The target was a PP2C family protein-serine/threonine phosphatase from Pseudomonadota, possibly a single domain of it.

Target sequence: MATERIRECLVQWLNGDGRDAPTGELRHAMEVCVDSANRAIYEASHANAQYAGMGTTLVVAAFRQDRLVLGHIGDSRCYRLRDGALQQITRDHSWLQEQIDAGLLTPEAAAVSGFRNLVTRAMGVEPTAALEVNEFQVQ

Starting binder sequence: MLKIKVSEKDGAIITQYGGKDEFIFKASSSDPNFSAAAIVIVEDDDKYKVITVENSKAYKEEELKELLN

Co-folded model of the target and the binder:
């Protein structure tokens, strides 16, 4: 199971070699753990028709000290409430988000568009995960 | 030293840092072909807590703000 694999990988690192490691190594550990799980899903989906076409969107976070290391793939999300303002701090890997990024739709128009919003990245779809990792200061 | 509180409400993971920030993690997808997961790891004293959710309920923005109360 992808979540169990990622959880075990990250917790093992945090309790071992990563206990005192800087945040940049935590980012790398997150990428490694997610990519390992991604490859396992990808290989299973290509070896077994039961799993064909399956995939998972993911948001994974590690809070340590006053830092958040936030990885995501797909349109699972993280929101932050700060000073009364609720803000999505992940950027969806989705078709509508790509249209917005390209200047083809405004966010307002996309919200009422009626277009199907298909995910453009997910776990297990390609041989490597395209995990987006960002770091935030926690206040 | 600030301590992060972690809770789970209606399939969303909520973290609350002792300052200004609260975070909501939503494991959902608008694409019916995909499942969804959230994994949140926090340091608590000298241990790491891990909260996972799968296939969270879809929330409107107003509902997300209510979860933070």
């Amino acid at each position: 199971m992808a979540t169990e694999r990622i959880r075990e990988c990250l917790v093992q690192w945090l309790n071992g070699d990563g206990r005192d490691a800087p945040t940049g190594e935590l980012r790398h550990a997150m990428e490694v753990c997610v990519d390992s799980a991604n490859r396992a899903i990808y290989e299973a989906s290509h070896a077994n028709a039961q799993y064909a076409g399956m995939g998972t969107t993911l948001v994974v976070a590690a809070f340590r000290q006053d830092r958040l290391v936030l990885g995501h793939i797909g349109d699972s999300r993280c929101y932050r409430l700060r000073d009364g303002a609720l803000q999505q701090i992940t950027r969806d890997h989705s078709w509508l988000q790509e249209q917005i990024d390209a200047g083809l739709l405004t966010p307002e128009a996309a919200a009422v568009s009626g277009f199907r919003n298909l995910v453009t990245r997910a776990m297990g779809v390609e041989p490597t995960a395209a995990l987006e990792v960002n770091e935030f200061q926690v206040q | 030293m600030l301590k992060i509180k972690v809770s789970e409400k209606d399939g969303a993971i909520i973290t609350q840092y002792g300052g200004k920030d609260e975070f909501i993690f939503k494991a959902s997808s608008s694409d019916p072909n995909f499942s969804a997961a959230a994994i949140v790891i926090v340091e608590d004293d000298d241990k790491y807590k891990v909260i996972t959710v799968e296939n969270s309920k879809a929330y409107k923005e107003e509902e997300l703000k209510e979860l933070l109360n």

All structures and effects reported here were predicted by a structural model and have not been verified by experiment.

## Mutant 1

With asparagine in place of Asp31, lysine in place of Ser35, isoleucine in place of Ala37 and tryptophan in place of Tyr48, predicted binding improved. Ala37 had made only backbone hydrogen bonds, which isoleucine kept while packing against target Thr3, Thr56 and Leu58. Trp48 retained target Leu14 and also reached target Arg64. The added nonpolar surface may have outweighed the hydrogen bonds lost at binder positions 31 and 35. All four substitutions were carried into the parent sequence.

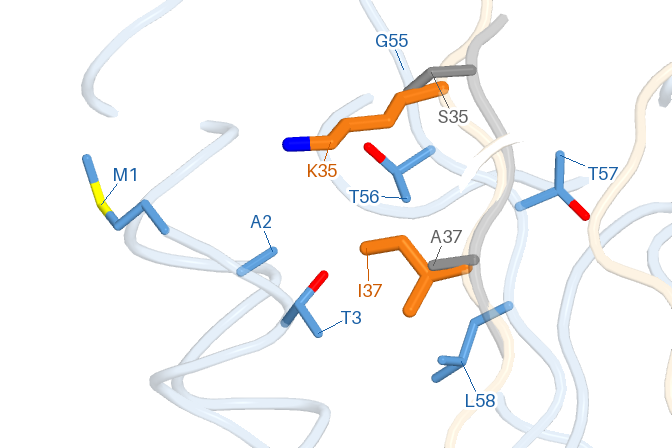
Isoleucine in place of Ala37 and lysine in place of Ser35 near target Thr3, Thr56 and Leu58, with old side chains gray, new ones orange and target residues blue. Throughout, dashed lines are the polar contacts of just the one model drawn; the text goes by what most predictions agree on, which may be fewer bonds.

## Mutant 2

The variant with glutamine in place of Asp21, tyrosine in place of Phe23 and methionine in place of Phe25 showed essentially unchanged predicted binding. Gln21 lost the salt bridge to target Arg82, but binder Glu22 took it over. Tyr23 and Met25 kept most of the hydrophobic contacts, including target Cys78, suggesting that other bulky side chains could serve here. The parent sequence was retained.

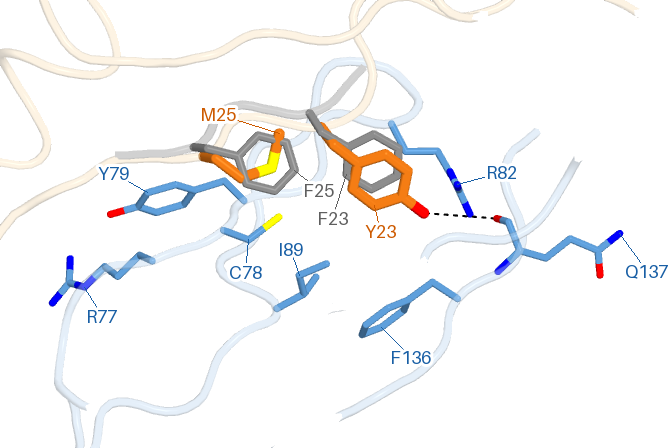
Tyrosine in place of Phe23 and methionine in place of Phe25, with target Cys78, Tyr79 and Ile89.

## Mutant 3

With arginine in place of Lys26, aspartate in place of Ala27, tyrosine in place of Ser29 and valine in place of Ala38, the modelled complex was much less stable. Arg26 packed against target Arg77 but, like lysine, put a positive charge beside it. Tyr29 lost the serine's hydrogen bond to target Asp75, while Asp27 and Val38 only grazed the target. These modest changes did not account for so large a decline, and the mutant was discarded.

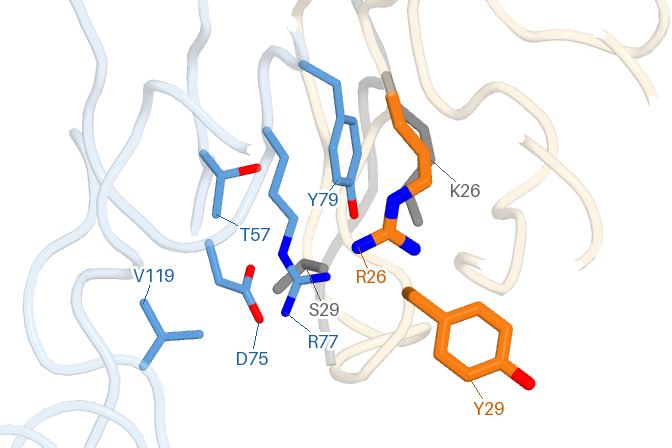
Arginine in place of Lys26 and tyrosine in place of Ser29, with target Asp75, Arg77 and Tyr79.

## Mutant 4

Glutamate in place of Asp21, glutamate in place of Ala27, proline in place of Ile41 and valine in place of Glu43 were together predicted to be highly unfavorable for binding. Glu21 kept the salt bridge to target Arg82. However, the backbone hydrogen bonds from binder positions 41 and 43 to target Ala61 and Phe63 disappeared, as did packing against target Leu10, and the binder shifted. Proline lacks an amide hydrogen, so Pro41 plausibly broke the strand pairing. The parent sequence was kept.

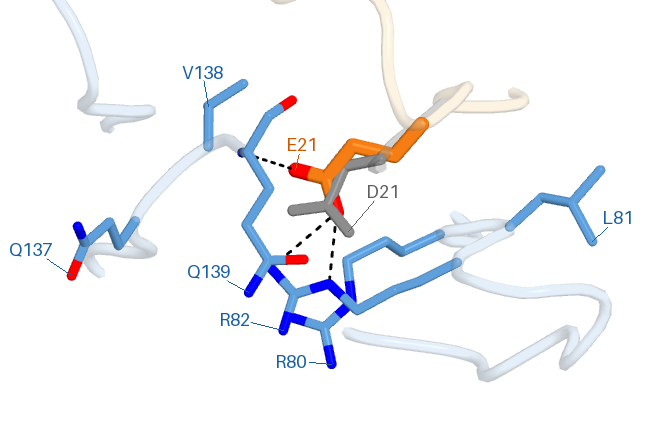
Glutamate in place of Asp21, with target Arg82, Val138 and Gln139.

## Mutant 5

Computed binding with arginine in place of Leu2, lysine in place of Ser30 and glutamate in place of Lys35 was about the same. Lys30 formed salt bridges with target Asp75 and Asp92, but proximity to target Arg77 may have cancelled the benefit. Glu35 preserved the backbone bonds to target Gly55 and Thr57, and Arg2 lost the leucine's contact with target Asp66. None was adopted.

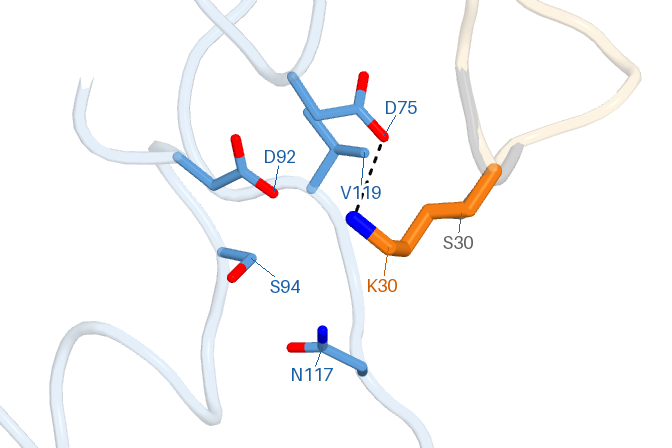
Lysine in place of Ser30, with target Asp75, Asp92 and Asn117.

## Mutant 6

For the variant with arginine in place of Lys35, glutamine in place of Glu54 and glutamine in place of Glu61, predicted binding persisted largely unchanged. Arg35 reproduced the lysine's contacts, and Gln54 still hydrogen-bonded to target Thr3, an interaction that requires no charge. Binder position 61 had little contact to lose. The parent sequence stood.

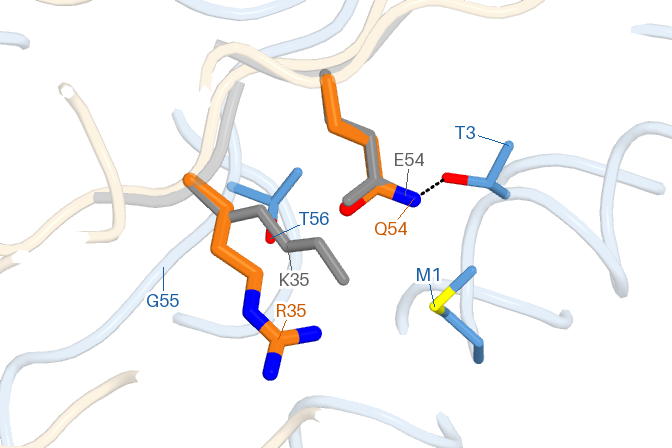
Arginine in place of Lys35 and glutamine in place of Glu54, with target Thr3 and Thr56.

## Mutant 7

The variant with valine in place of Lys26, valine in place of Ser28 and proline in place of Glu43 showed improved predicted binding. Val26 packed against target Arg77 without the lysine's like charge, probably relieving repulsion. Val28 extended the backbone hydrogen bonding to target Thr57 and Ser76. Pro43 exchanged a backbone bond to target Phe63 for packing against it, apparently an acceptable trade at the end of the paired segment. This mutant became the parent sequence.

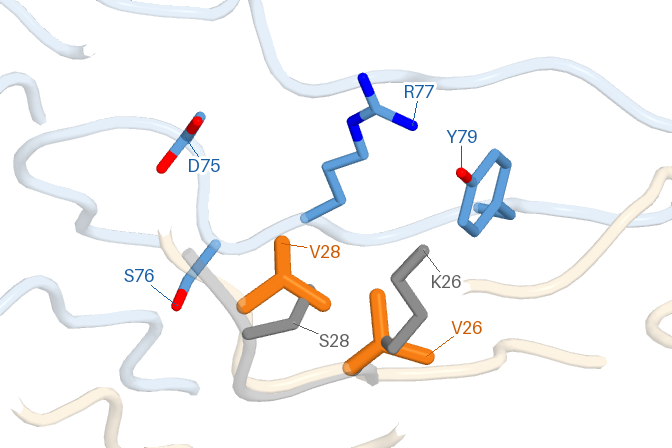
Valine in place of Lys26 and valine in place of Ser28, with target Ser76 and Arg77.

## Mutant 8

With tyrosine in place of Leu2, valine in place of Glu22, isoleucine in place of Phe23 and asparagine in place of Thr52, the modelled complex was less stable. Ile23 no longer reached target Leu68, Cys78 or Ile89, as both phenylalanine and tyrosine had, suggesting that this site needed an aromatic ring to fill it. Val22 kept its contacts with target Leu81, Asn52 added a hydrogen bond to target Arg7, and Tyr2 made little contact. The substitutions were dropped.

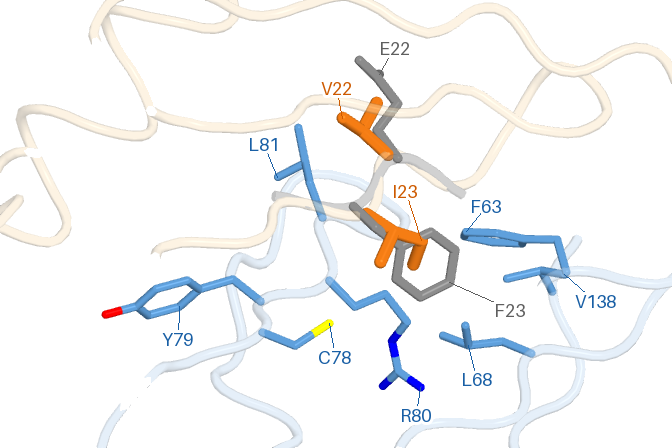
Isoleucine in place of Phe23 and valine in place of Glu22, with target Leu68, Cys78 and Leu81.

## Mutant 9

Alanine in place of Glu22, phenylalanine in place of Ala38 and arginine in place of Leu64 were collectively very unfavorable for predicted binding. Arg64, on the binder's helix, lost the leucine's packing against target Leu86 and brought a positive charge near target Arg77. Phe38 contacted target Val59 and Ser76, but its bulk may have crowded the adjoining strands. Ala22 stopped packing against target Leu81. The parent sequence remained in place.

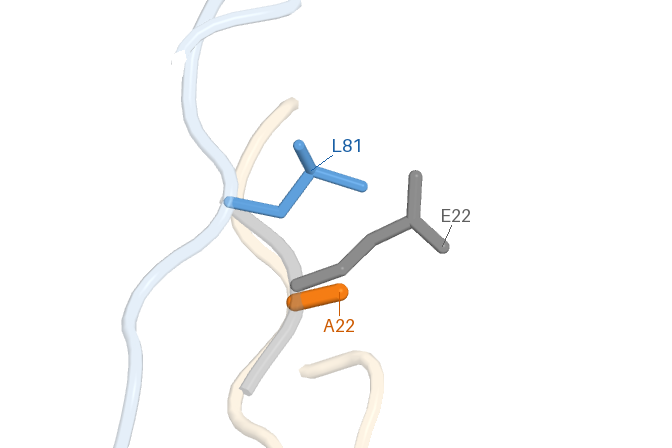
Alanine in place of Glu22, with target Leu81.

## Mutant 10

Computed binding with glutamate in place of Ser7, tyrosine in place of Phe34, asparagine in place of Asp46 and leucine in place of Lys65 was stronger. Tyr34 met the same target residues as phenylalanine (Met54, Gly55, Val119 and Ala122), and Glu7 and Asn46 lay away from the interface. Leucine may have suited the nonpolar target Leu86 better than lysine had, but the nearly identical contacts left the gain largely unexplained. All four substitutions entered the parent sequence.

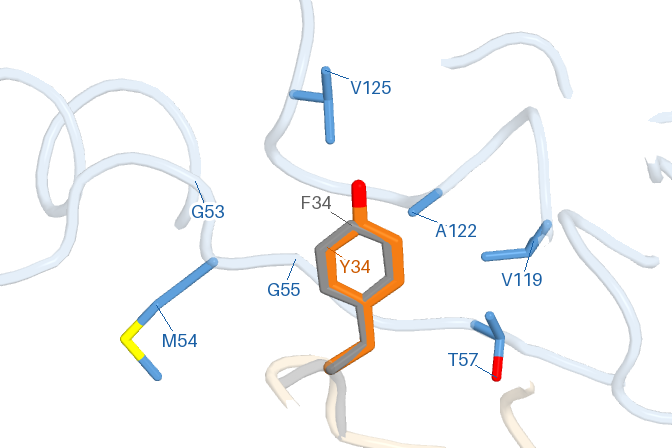
Tyrosine in place of Phe34, with target Met54, Val119 and Ala122.

## Mutant 11

With arginine in place of Tyr17, glutamate in place of Ala36, lysine in place of Glu54 and alanine in place of Glu61, predicted binding stayed about level. Arg17 traded aromatic packing against target Phe63 and Val138 for a salt bridge to target Asp66, perhaps an even exchange. Lys54 lost the hydrogen bond to target Thr3, and binder positions 36 and 61 remained marginal. The mutant was not carried forward.

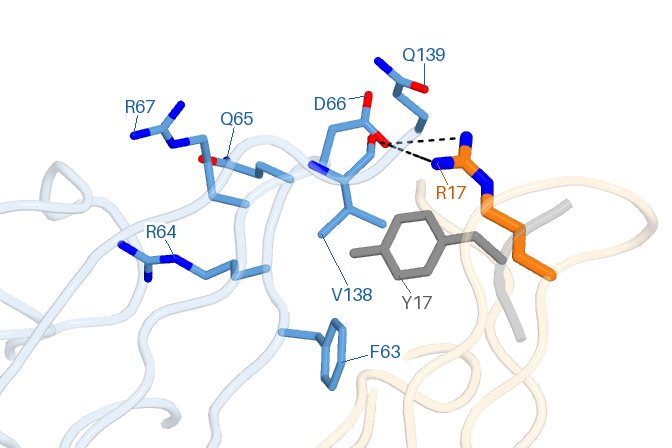
Arginine in place of Tyr17, with target Phe63, Asp66 and Val138.

## Mutant 12

The variant with threonine in place of Asp21, valine in place of Ala38 and lysine in place of Glu61 showed similar predicted binding. Thr21 gave up its links to target Arg82 and Gln139 and rested against target Leu81, suggesting that the salt bridge was dispensable. New contacts from Val38 to target Val59 and from Lys61 to target Leu86 may have compensated. Val38 was therefore unlikely to have caused the decline of mutant 3 by itself. The parent sequence was retained.

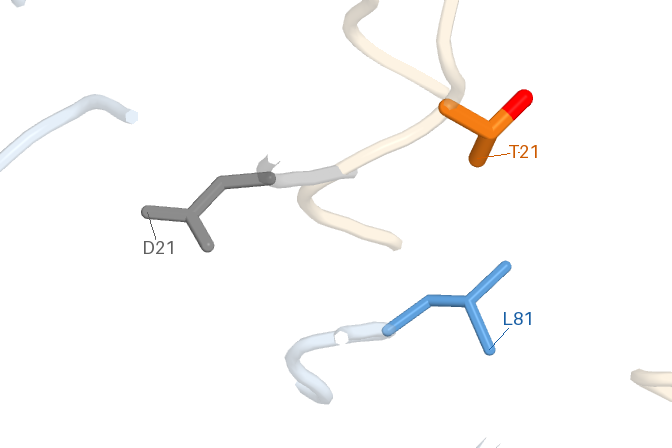
Threonine in place of Asp21 beside target Leu81, with the old binder superposed on the new pose.

## Mutant 13

With alanine in place of Ile4, threonine in place of Glu22, proline in place of Ala27 and proline in place of Lys35, the modelled complex was about equally stable. Ala4 lost contact with target Phe63, Thr22 kept only its backbone bond to target Leu81, and Pro27 stayed peripheral. Pro35 lost the bond to target Gly55 but kept that to target Thr57, again suggesting that the ends of this binder strand tolerated proline. None was adopted.

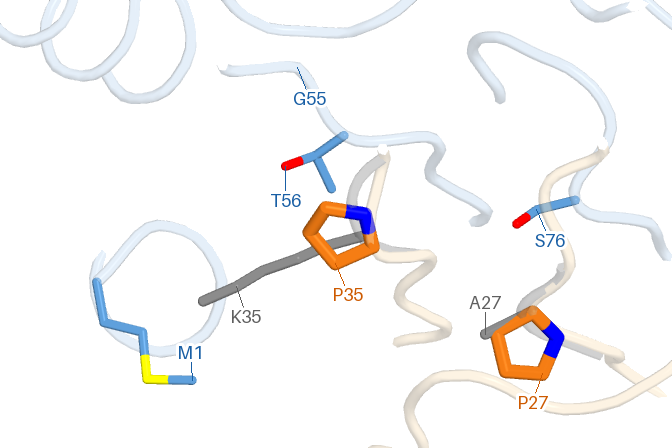
Proline in place of Lys35 and proline in place of Ala27, with target Gly55, Thr56 and Ser76.

## Mutant 14

Tyrosine in place of Lys20, methionine in place of Asn31, serine in place of Ile39 and glutamine in place of Leu68 were jointly unfavorable for predicted binding. The small, polar Ser39 kept its backbone bonds but lost all packing against target Thr3, Ile6, Leu58 and Val60, the likeliest cause. Tyr20 and Gln68 preserved the existing contacts, and Met31 added packing against target Leu118 and Val119. The mutant was set aside.

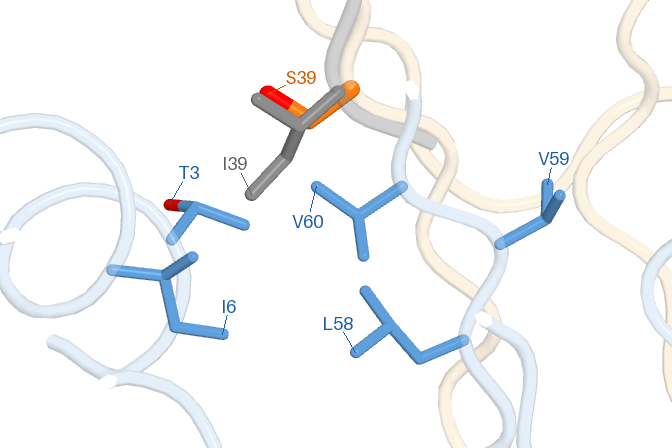
Serine in place of Ile39, with target Ile6, Leu58 and Val60.

## Mutant 15

Computed binding with threonine in place of Glu22, glutamate in place of Ala58 and lysine in place of Glu61 was much the same. Thr22 again kept the backbone bond to target Leu81 without the packing, so the similar loss in mutant 9 had probably mattered little. Lys61 lay against target Tyr79 and Leu86, and Glu58 made no lasting contact. The parent sequence was kept.

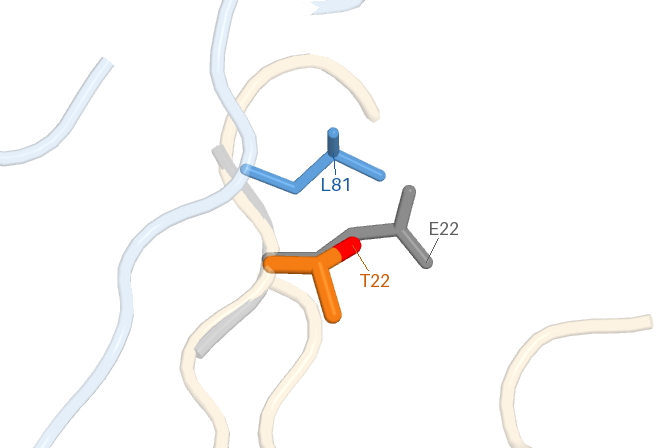
Threonine in place of Glu22, with target Leu81.

## Mutant 16

For the variant with valine in place of Ile4, asparagine in place of Ile37, glycine in place of Ala38 and methionine in place of Ile39, predicted binding was essentially unchanged. Asn37 and Met39 both lost target Leu58, and Val4 lost target Phe63. However, Asn37 still covered target Thr3 and Thr56, while Met39 retained target Ile6 and Val60, so enough of this surface probably stayed buried. Gly38, like alanine, made little contact. The parent sequence stood.

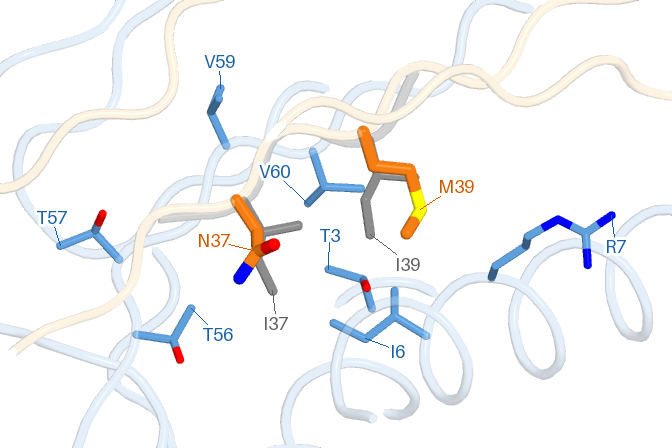
Methionine in place of Ile39 and asparagine in place of Ile37, with target Thr3, Ile6 and Val60.

## Mutant 17

The variant with glycine in place of Asp10, glutamate in place of Val26, alanine in place of Ile37 and valine in place of Ile39 showed reduced predicted binding. Ala37 made only backbone bonds, and Val39 fell short of target Ile6 and Leu58, probably leaving this hydrophobic patch underfilled. Glu26 hydrogen-bonded to target Tyr79 but formed no salt bridge with target Arg77, and Gly10 lay outside the interface. The substitutions were discarded.

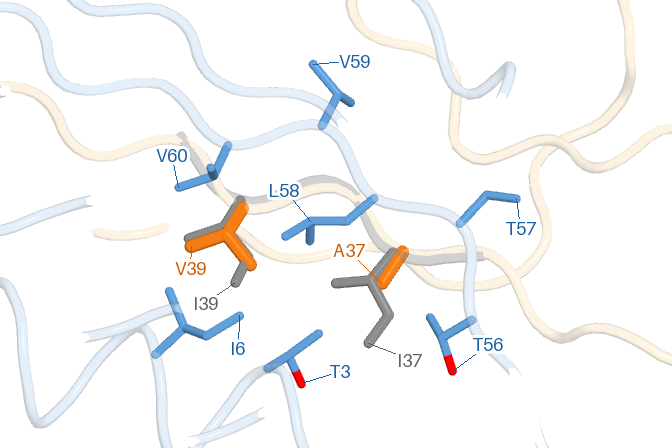
Alanine in place of Ile37 and valine in place of Ile39, with target Thr3, Ile6 and Leu58.

## Final design

Mutant 10, which also carried the substitutions of mutants 1 and 7, was the best design. It had a confidently modelled interface and was predicted to bind far better than the starting sequence.

Final binder sequence: MLKIKVEEKDGAIITQYGGKDEFIFVAVSSNPNYKAIAIVIVPDDNKWKVITVENSKAYKEEELLELLN

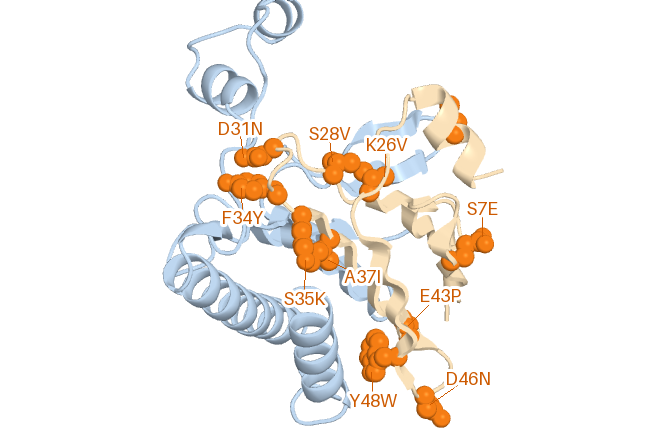
The final complex, with the target pale blue, the binder pale orange and side chains that differ from the start as orange spheres.

Although no substitution was tested alone, the predictions favored a binder that paired backbone to backbone with two target strands: binder residues 22 to 26 with target Arg77 to Leu81, and binder residues 35 to 41 with target Gly55 to Phe63. On this framework they favored an aromatic ring at binder position 23, a bulky hydrophobe at 25, and enough bulk at 37 and 39, as isoleucine provided, to cover target Thr3, Ile6 and Leu58. The best design also held a small uncharged residue at binder position 26, aromatics at 34 and 48, isoleucine at 41, and leucines at 64 and 65 against target Leu86.

Added salt bridges brought no evident predicted gain, and binder positions 21, 35, 54 and 61 accepted varied side chains. The predictions argued against shrinking binder residues 23 or 39, proline within the paired strand at 41, and positive charge at 26 or 64 near target Arg77. More tentatively, they disfavored a large ring at binder position 38 and an acidic residue at 27.